# Fitting a minibinder to a greasy, charge-lined helical surface

How do you cover exposed leucines and a valine while accommodating the glutamates, arginine and lysine beside them? That was the problem posed by this largely helical site on a pyridoxamine 5'-phosphate oxidase family protein from a Candidatus Kaiserbacteria bacterium. All structures and binding calls here came from modelling, with nothing measured.

Target: MQNDSVRKEAVRKHALEFLKGNHTMVVSTVSPSGEPHAATMYYIADDDFNIYFMTASKSRKAVNLRANDHIAFVVGTGPEVVTIQGSGTAMPLDEHEALVFYGLFERIAPESSPRQWPLLRLAKEGDGFSTFRITPASMVLLTVDKEKYPDIAHDEFHIVI

Starting 63-residue binder: MVEYELPNITPEQEKLFEKAKEEFVEEVKKEGGFTDKQIAKLTVFFVGRFAKEQDLELIIRLN

Predicted complex (target, then binder):
Amino acid sequence: MQNDSVRKEAVRKHALEFLKGNHTMVVSTVSPSGEPHAATMYYIADDDFNIYFMTASKSRKAVNLRANDHIAFVVGTGPEVVTIQGSGTAMPLDEHEALVFYGLFERIAPESSPRQWPLLRLAKEGDGFSTFRITPASMVLLTVDKEKYPDIAHDEFHIVI
Amino acid sequence: MVEYELPNITPEQEKLFEKAKEEFVEEVKKEGGFTDKQIAKLTVFFVGRFAKEQDLELIIRLN
């Protein structure tokens, strides 16, 4: 029988692999008056389960997060058999910290991006975008595909954080 | 300062990268008037675009 520490490590490894292997999520933020807002975002995850995304600085998400930094997220929303669900807090990065993400997000951008390097757009100071780091407070992994992660139970939520 | 790596780049792609980098540097010099912060932003964008076009892994770090 697989013991709890071996199972927990396997769940954590699978969650990180799935999180880092994807680049789209649905996020939920809350307005100052308590209204939920949901949106699809591109994201990048690091090895510590932090999740990064960029959004227009005047977007509903950015306004909501400056007033209330609580955020929820879902990765794997289609007919796929793996899902991550979680919540945490989102903190804006300063311009120095955000610098690397211009390159990392360009690497994953859809093919329909502008010319190779549109100097005018990139050279603008205060380009109207904010980068946020989500620090997860909770995260669960669900799999229904018996073959994808055969070493953990399917059809149930596994606690990652 | 920004550091970047393209860990799985082939010798042929390295040649393409150096040529693309020369063109990028010449264009930035020709325009002129960019601050160091603006050049850093343009540089990370350039590397990200190259990695996308060549389907390469990309690592970027701040030092």

Every substitution was in the binder, and the contact partners named belong to the target. Each round was built on and compared with the reference, the best design so far.

## 1. Asp55 to Met, Leu56 to Tyr

In the binder's loop, Asp55 formed a salt bridge with target Arg107, and the Leu56 backbone hydrogen-bonded to it. The variant was predicted to bind far more loosely and had no reliable pose. Methionine cannot replace the negative charge, a plausible cause, though tyrosine may have contributed.

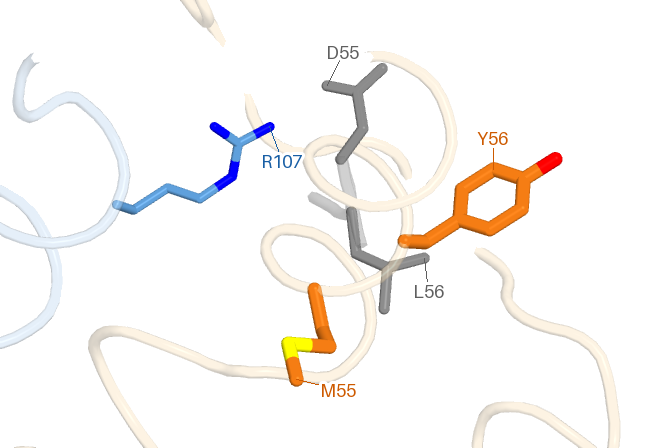
Asp55 to Met and Leu56 to Tyr overlaid on the earlier pose near Arg107, with old side chains gray, new ones orange and target residues blue. Throughout, dashed lines are the polar contacts of just the one model drawn; the description keeps to bonds found in a majority of the models.

## 2. Glu27 to Tyr, Arg61 to Ile

Glu27, in the first helix, rested against target Trp117, while Arg61, on the second strand, grazed Val100. The predicted outcome was a loss. No dependable pose emerged, and these modest contacts did not explain why.

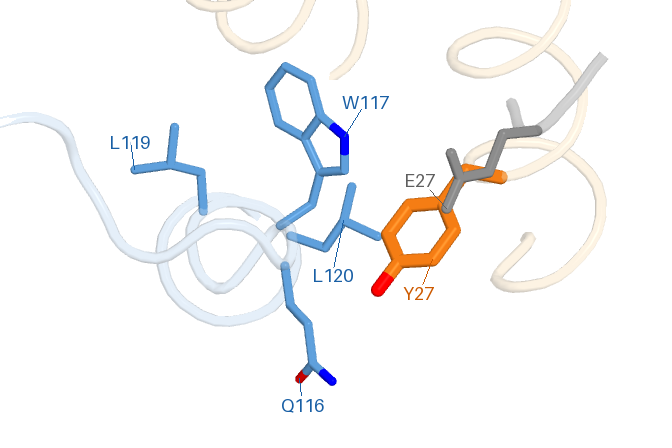
Glu27 to Tyr near target Trp117 and Leu120.

## 3. Phe24 to Trp, Ala51 to Asn

Phe24 had no consistent partner, while Ala51, in the second helix, met target Arg107 through packing and a backbone hydrogen bond. The prediction was sharply reduced binding, with placement uncertain. Either larger side chain may have caused crowding.

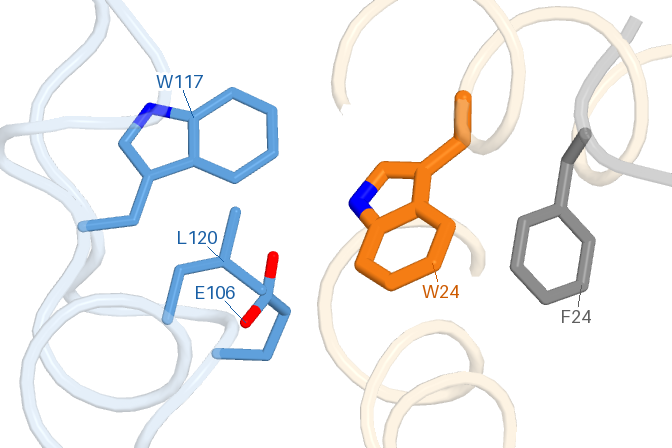
Phe24 to Trp near target Trp117 and Leu120.

## 4. Leu42 to Ile, Leu56 to Val

Leu42, in the second helix, lay against target Leu119, and Leu56 made its backbone bond to Arg107. Predicted affinity declined steeply, without a credible pose. Both replacements branch close to the backbone, which could have strained the helix or loop.

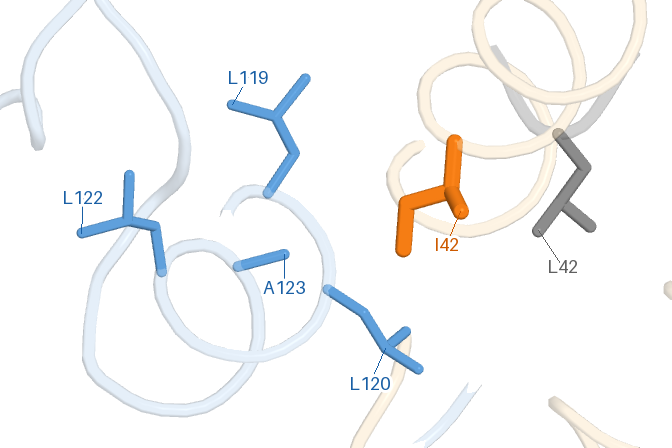
Leu42 to Ile near target Leu119 and Ala123.

## 5. Lys21 to Phe, Val44 to Ser

Lys21 had no lasting target contact, and Val44, in the second helix, leaned on target Leu99. This variant was predicted to bind more tightly, and it became the reference.

Ser44 hydrogen-bonded to the backbone of target Leu99 and Gly103. Glycine leaves a helix's backbone accessible, which probably suited a small hydroxyl. Phe21 found no consistent partner, although an indirect contribution remained possible. Binder Lys41 lost its Leu99 packing and Asp127 salt bridge.

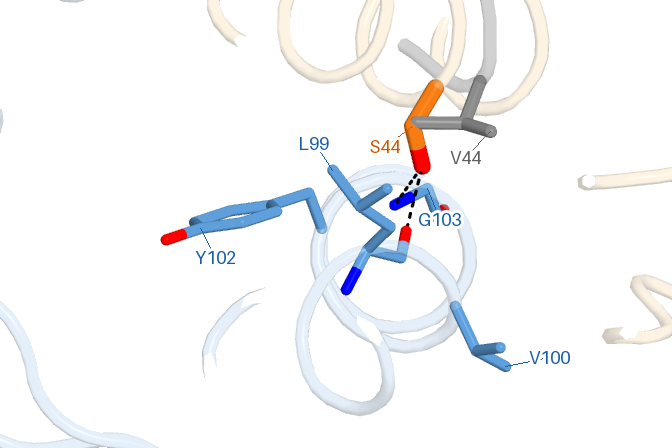
Val44 to Ser near target Leu99 and Gly103.

## 6. Arg49 to Gln, Lys52 to Tyr

Both second-helix residues formed salt bridges with target Glu106, and Lys52 also lay along Arg107. The pair was expected to lower affinity greatly, and the pose was unresolved. Removing the positive charges around Glu106 was a likely reason.

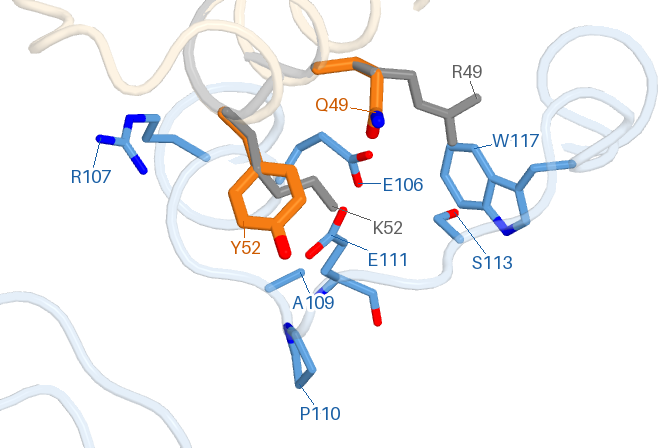
Arg49 to Gln and Lys52 to Tyr overlaid on the earlier pose near target Glu106 and Arg107.

## 7. Leu42 to Ala, Ile60 to Leu

Leu42 now contacted target Leu119, Leu120 and Ala123, while Ile60, on the second strand, covered Val100, Gly103 and Leu104. The variant was probably tighter in the model, and it became the reference.

Leu60 kept the same partners, and Ala42 only brushed Leu120 and Ala123. Binder Lys41 gained Ala123 packing and a bond to the Leu122 backbone. Binder Gln38 gained Lys124 packing and shifted its hydrogen bond there from Ala123, while Lys52 lost its Glu106 salt bridge. A smaller residue 42 may have let the helix settle differently, but neither substitution was tested alone.

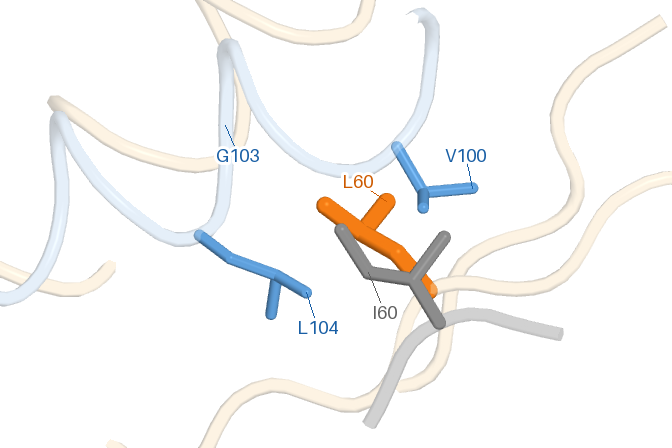
Ile60 to Leu near target Val100, Gly103 and Leu104.

## 8. Lys41 to Phe, Arg61 to Trp

Lys41 lay against target Tyr102 and Ala123 and hydrogen-bonded to the backbone of Leu122 and Glu125. Arg61 skimmed Val100. The predicted result was a large loss, with no trustworthy pose. Phenylalanine cannot donate those bonds, which may explain it.

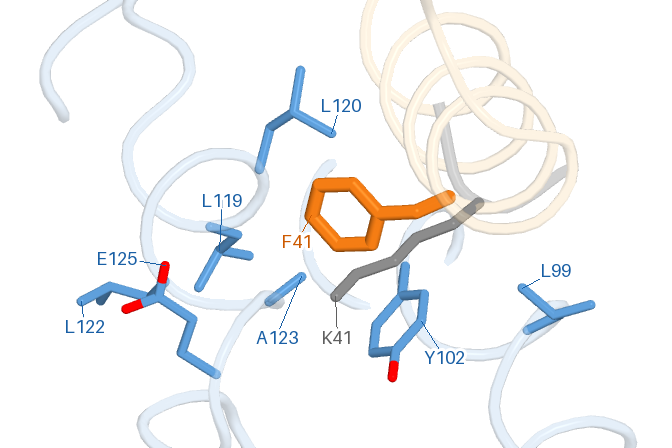
Lys41 to Phe near target Tyr102, Leu122 and Glu125.

## 9. Gly48 to Asn, Leu60 to Trp

Gly48, in the second helix, lightly touched target Gly103, Glu106 and Arg107, and Leu60 covered Val100, Gly103 and Leu104. The call was much weaker predicted binding, without a settled pose. Added bulk at either position could have held the proteins apart.

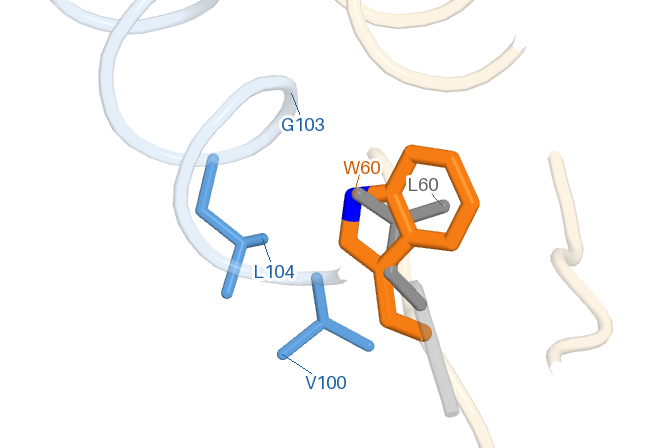
Leu60 to Trp overlaid on the earlier pose near target Val100, Gly103 and Leu104.

## 10. Glu31 to Lys, Arg49 to Leu

Glu31, in the first helix, paired with target Lys124, and Arg49 paired with Glu106 while touching Leu119. Modelled affinity fell far below the reference, and placement was uncertain. Neither salt bridge could survive, and Lys31 would probably repel Lys124.

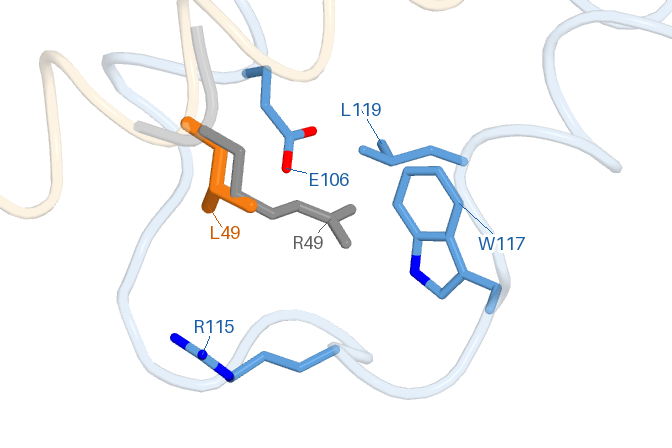
Arg49 to Leu overlaid on the earlier pose near target Glu106 and Leu119.

## 11. Gln38 to Ser, Lys52 to Glu

Gln38, in the second helix, contacted target Ala123 and Lys124, bonding to the latter's backbone. Lys52 lay along Arg107. This variant was predicted to bind much less tightly and lacked a reliable pose. Serine may have been too short, or glutamate unwelcome near target Glu106.

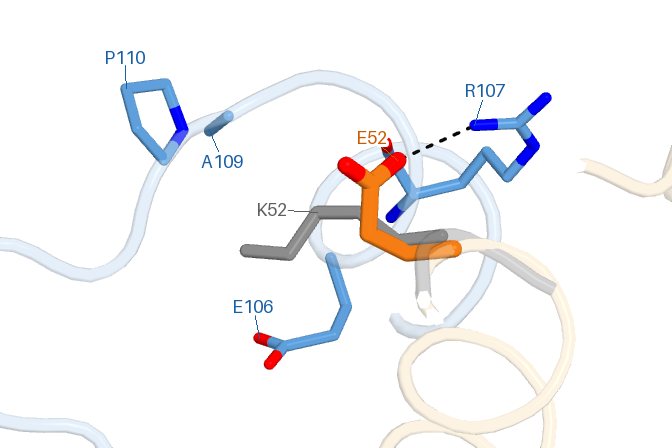
Lys52 to Glu near target Glu106 and Arg107.

## 12. Lys52 to Glu, Asp55 to Glu

Lys52 rested on target Arg107, with which Asp55 formed a salt bridge. The pair was expected to cut affinity sharply, and no convincing pose appeared. Glu52 recurring made it a suspect, though lengthening Asp55 could also have spoiled the bridge's geometry.

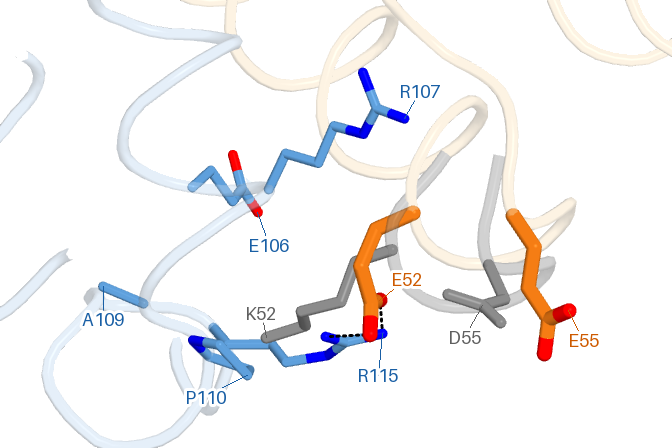
Lys52 to Glu and Asp55 to Glu near target Glu106 and Arg107.

## 13. Phe45 to Tyr, Gly48 to Lys

Phe45, in the second helix, nestled among target Tyr102, Glu106, Leu119 and Leu122, while Gly48 grazed Gly103, Glu106 and Arg107. Predicted binding was far looser, with the pose undetermined. A buried hydroxyl or a crowded lysine could each account for that.

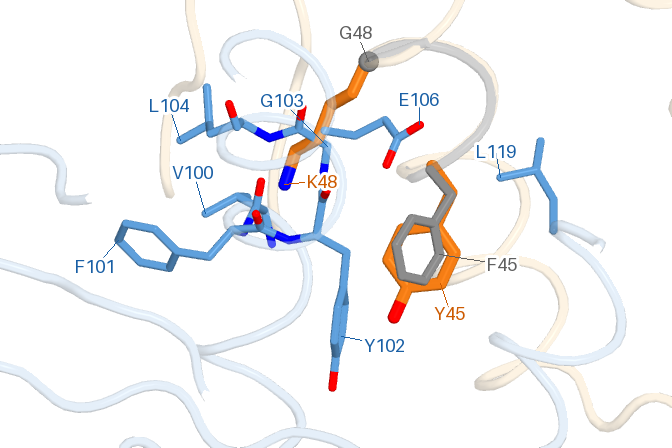
Phe45 to Tyr and Gly48 to Lys overlaid on the earlier pose near target Tyr102, Gly103 and Leu119.

## 14. Gln38 to Tyr, Ser44 to Asn

Gln38 hydrogen-bonded to the backbone of target Lys124, and Ser44 to that of Leu99 and Gly103. The predicted outcome was a large loss.

Tyr38 lay against Leu120, Ala123 and Lys124 without the hydrogen bond, and Asn44 bonded only to Leu99. Binder Tyr4 gained contacts with Val100 and Gly103, but Val2, Glu31 and Lys41 each lost an interaction. The extra packing apparently could not replace well-placed polar groups.

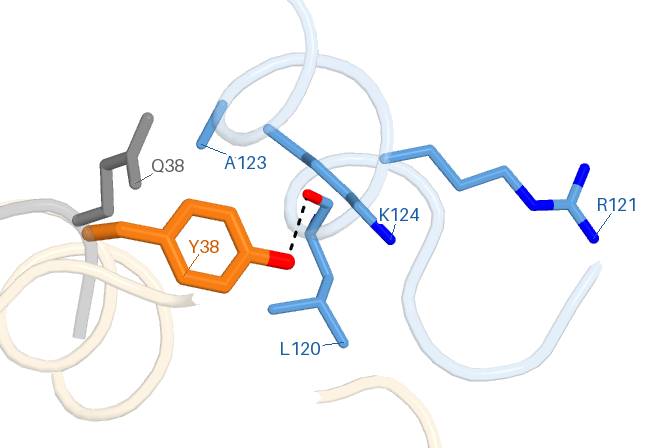
Gln38 to Tyr near target Leu120, Ala123 and Lys124.

## 15. Val28 to Ala, Ala40 to Trp

Val28, in the first helix, touched target Leu120, and Ala40, in the second, touched Leu99. The prediction was reduced binding. Both replacements kept their partners, and binder Ser44 gained a bond to the Val100 backbone, but Phe45 lost contact with Glu106. Thinner coverage of Leu120 or a nudge from tryptophan might have been responsible.

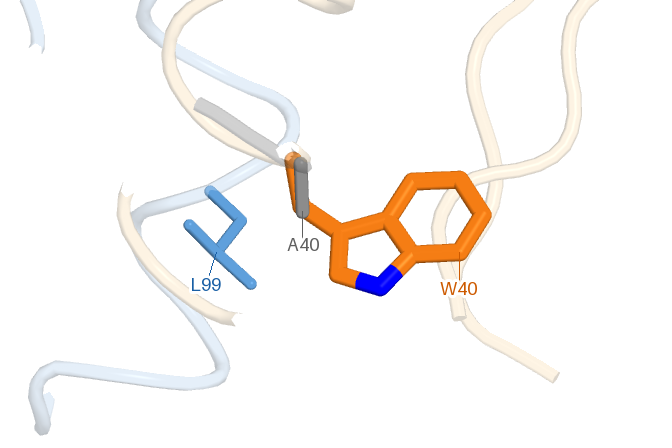
Ala40 to Trp near target Leu99.

## 16. Val28 to Ala, Phe46 to Leu

Val28 sat against target Leu120, while Phe46, in the second helix, scarcely reached Leu119. Predicted affinity declined.

Ala28 still met Leu120, Leu46 now packed against Leu119, and binder Tyr4 and Leu58 gained contacts. However, binder Val2 left Leu99, Glu31 stopped packing against Lys124, and Gly32 lost its backbone bond to that lysine. Shrinking Val28 may have unsettled this edge.

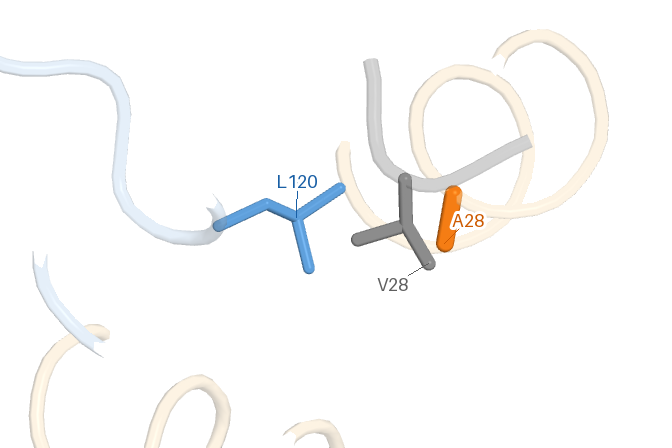
Val28 to Ala near target Leu120.

## 17. Phe24 to Leu, Ala40 to Leu

Phe24 by now contacted target Leu120, and Ala40 met Leu99. The variant was predicted to bind far less tightly, with no dependable pose. Losing the aromatic ring may have disturbed the binder's packing, or position 40 may have preferred a small residue.

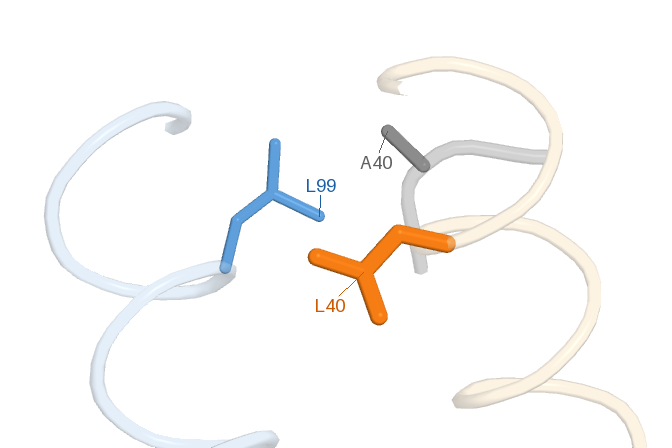
Ala40 to Leu near target Leu99.

## 18. Phe45 to Tyr, Leu56 to Glu

Phe45 sat among target Tyr102, Glu106, Leu119 and Leu122, and the Leu56 backbone bonded to Arg107. The pair was expected to lower affinity greatly, and placement was unresolved. Tyrosine's hydroxyl was again suspect, but every Leu56 replacement had also accompanied a large loss, perhaps because leucine supported the loop's shape.

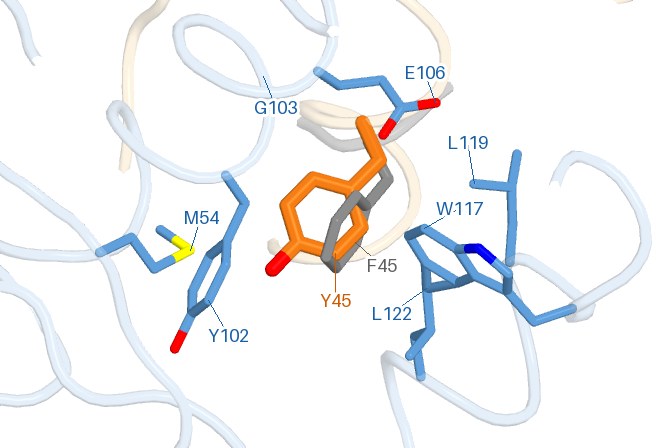
Phe45 to Tyr overlaid on the earlier pose near target Tyr102, Leu119 and Leu122.

## 19. Glu31 to Gln, Ala51 to Leu

Glu31 formed a salt bridge with target Lys124, and Ala51 just brushed Arg107. The model called this much looser and gave no reliable pose. Neutralizing Glu31 or enlarging Ala51 would each fit the earlier results.

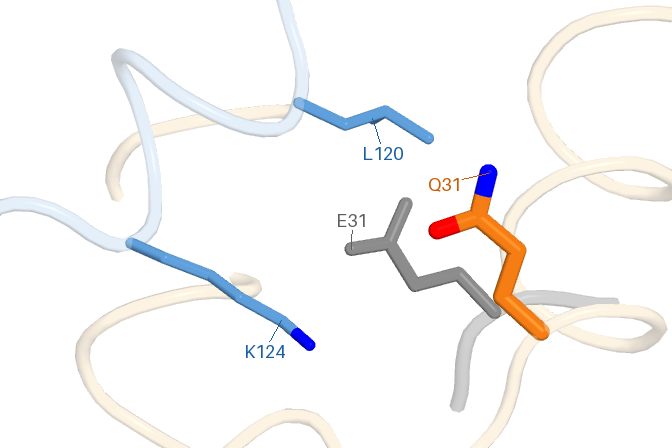
Glu31 to Gln overlaid on the earlier pose near target Leu120 and Lys124.

## What this target wants

The best design came from round 7 and carried Lys21 to Phe, Leu42 to Ala, Val44 to Ser and Ile60 to Leu. It was predicted to bind far better than the start, with a confidently modelled interface.

Final binder: MVEYELPNITPEQEKLFEKAFEEFVEEVKKEGGFTDKQIAKATSFFVGRFAKEQDLELILRLN

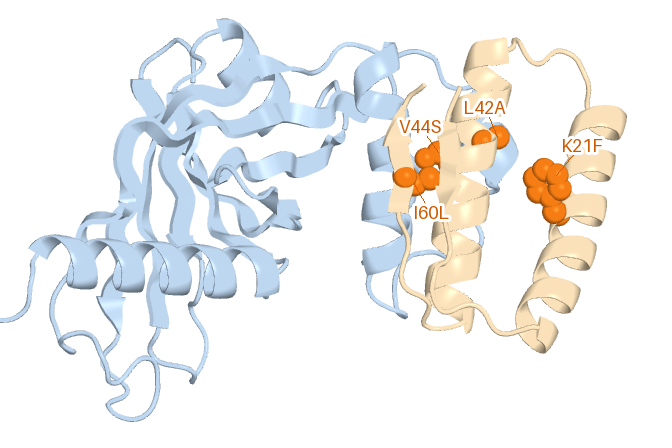
The final complex, with the target pale blue, the binder pale orange and side chains changed from the start as orange spheres.

Substitutions always came in pairs, so single-position preferences remain inferences. The predictions favored hydrophobic coverage: binder Phe45 against target Tyr102, Leu119 and Leu122, Phe24 and Val28 over Leu120, and leucines 58, 60 and 62 along the target helix from His96 to Leu104. They also favored small residues at binder positions 40, 42, 48 and 51, and leucine at 56.

The favored polar groups were binder Ser44, Lys41 and Gln38, all reaching target backbone. Around them, binder Glu31 paired with target Lys124, Arg49 with Glu106, Glu53 with Arg115, and Asp55 with Arg107, with Lys52 alongside. The predictions argued against removing the tested charges, adding a hydroxyl to Phe45, or trading backbone hydrogen bonds and close approaches for bulk.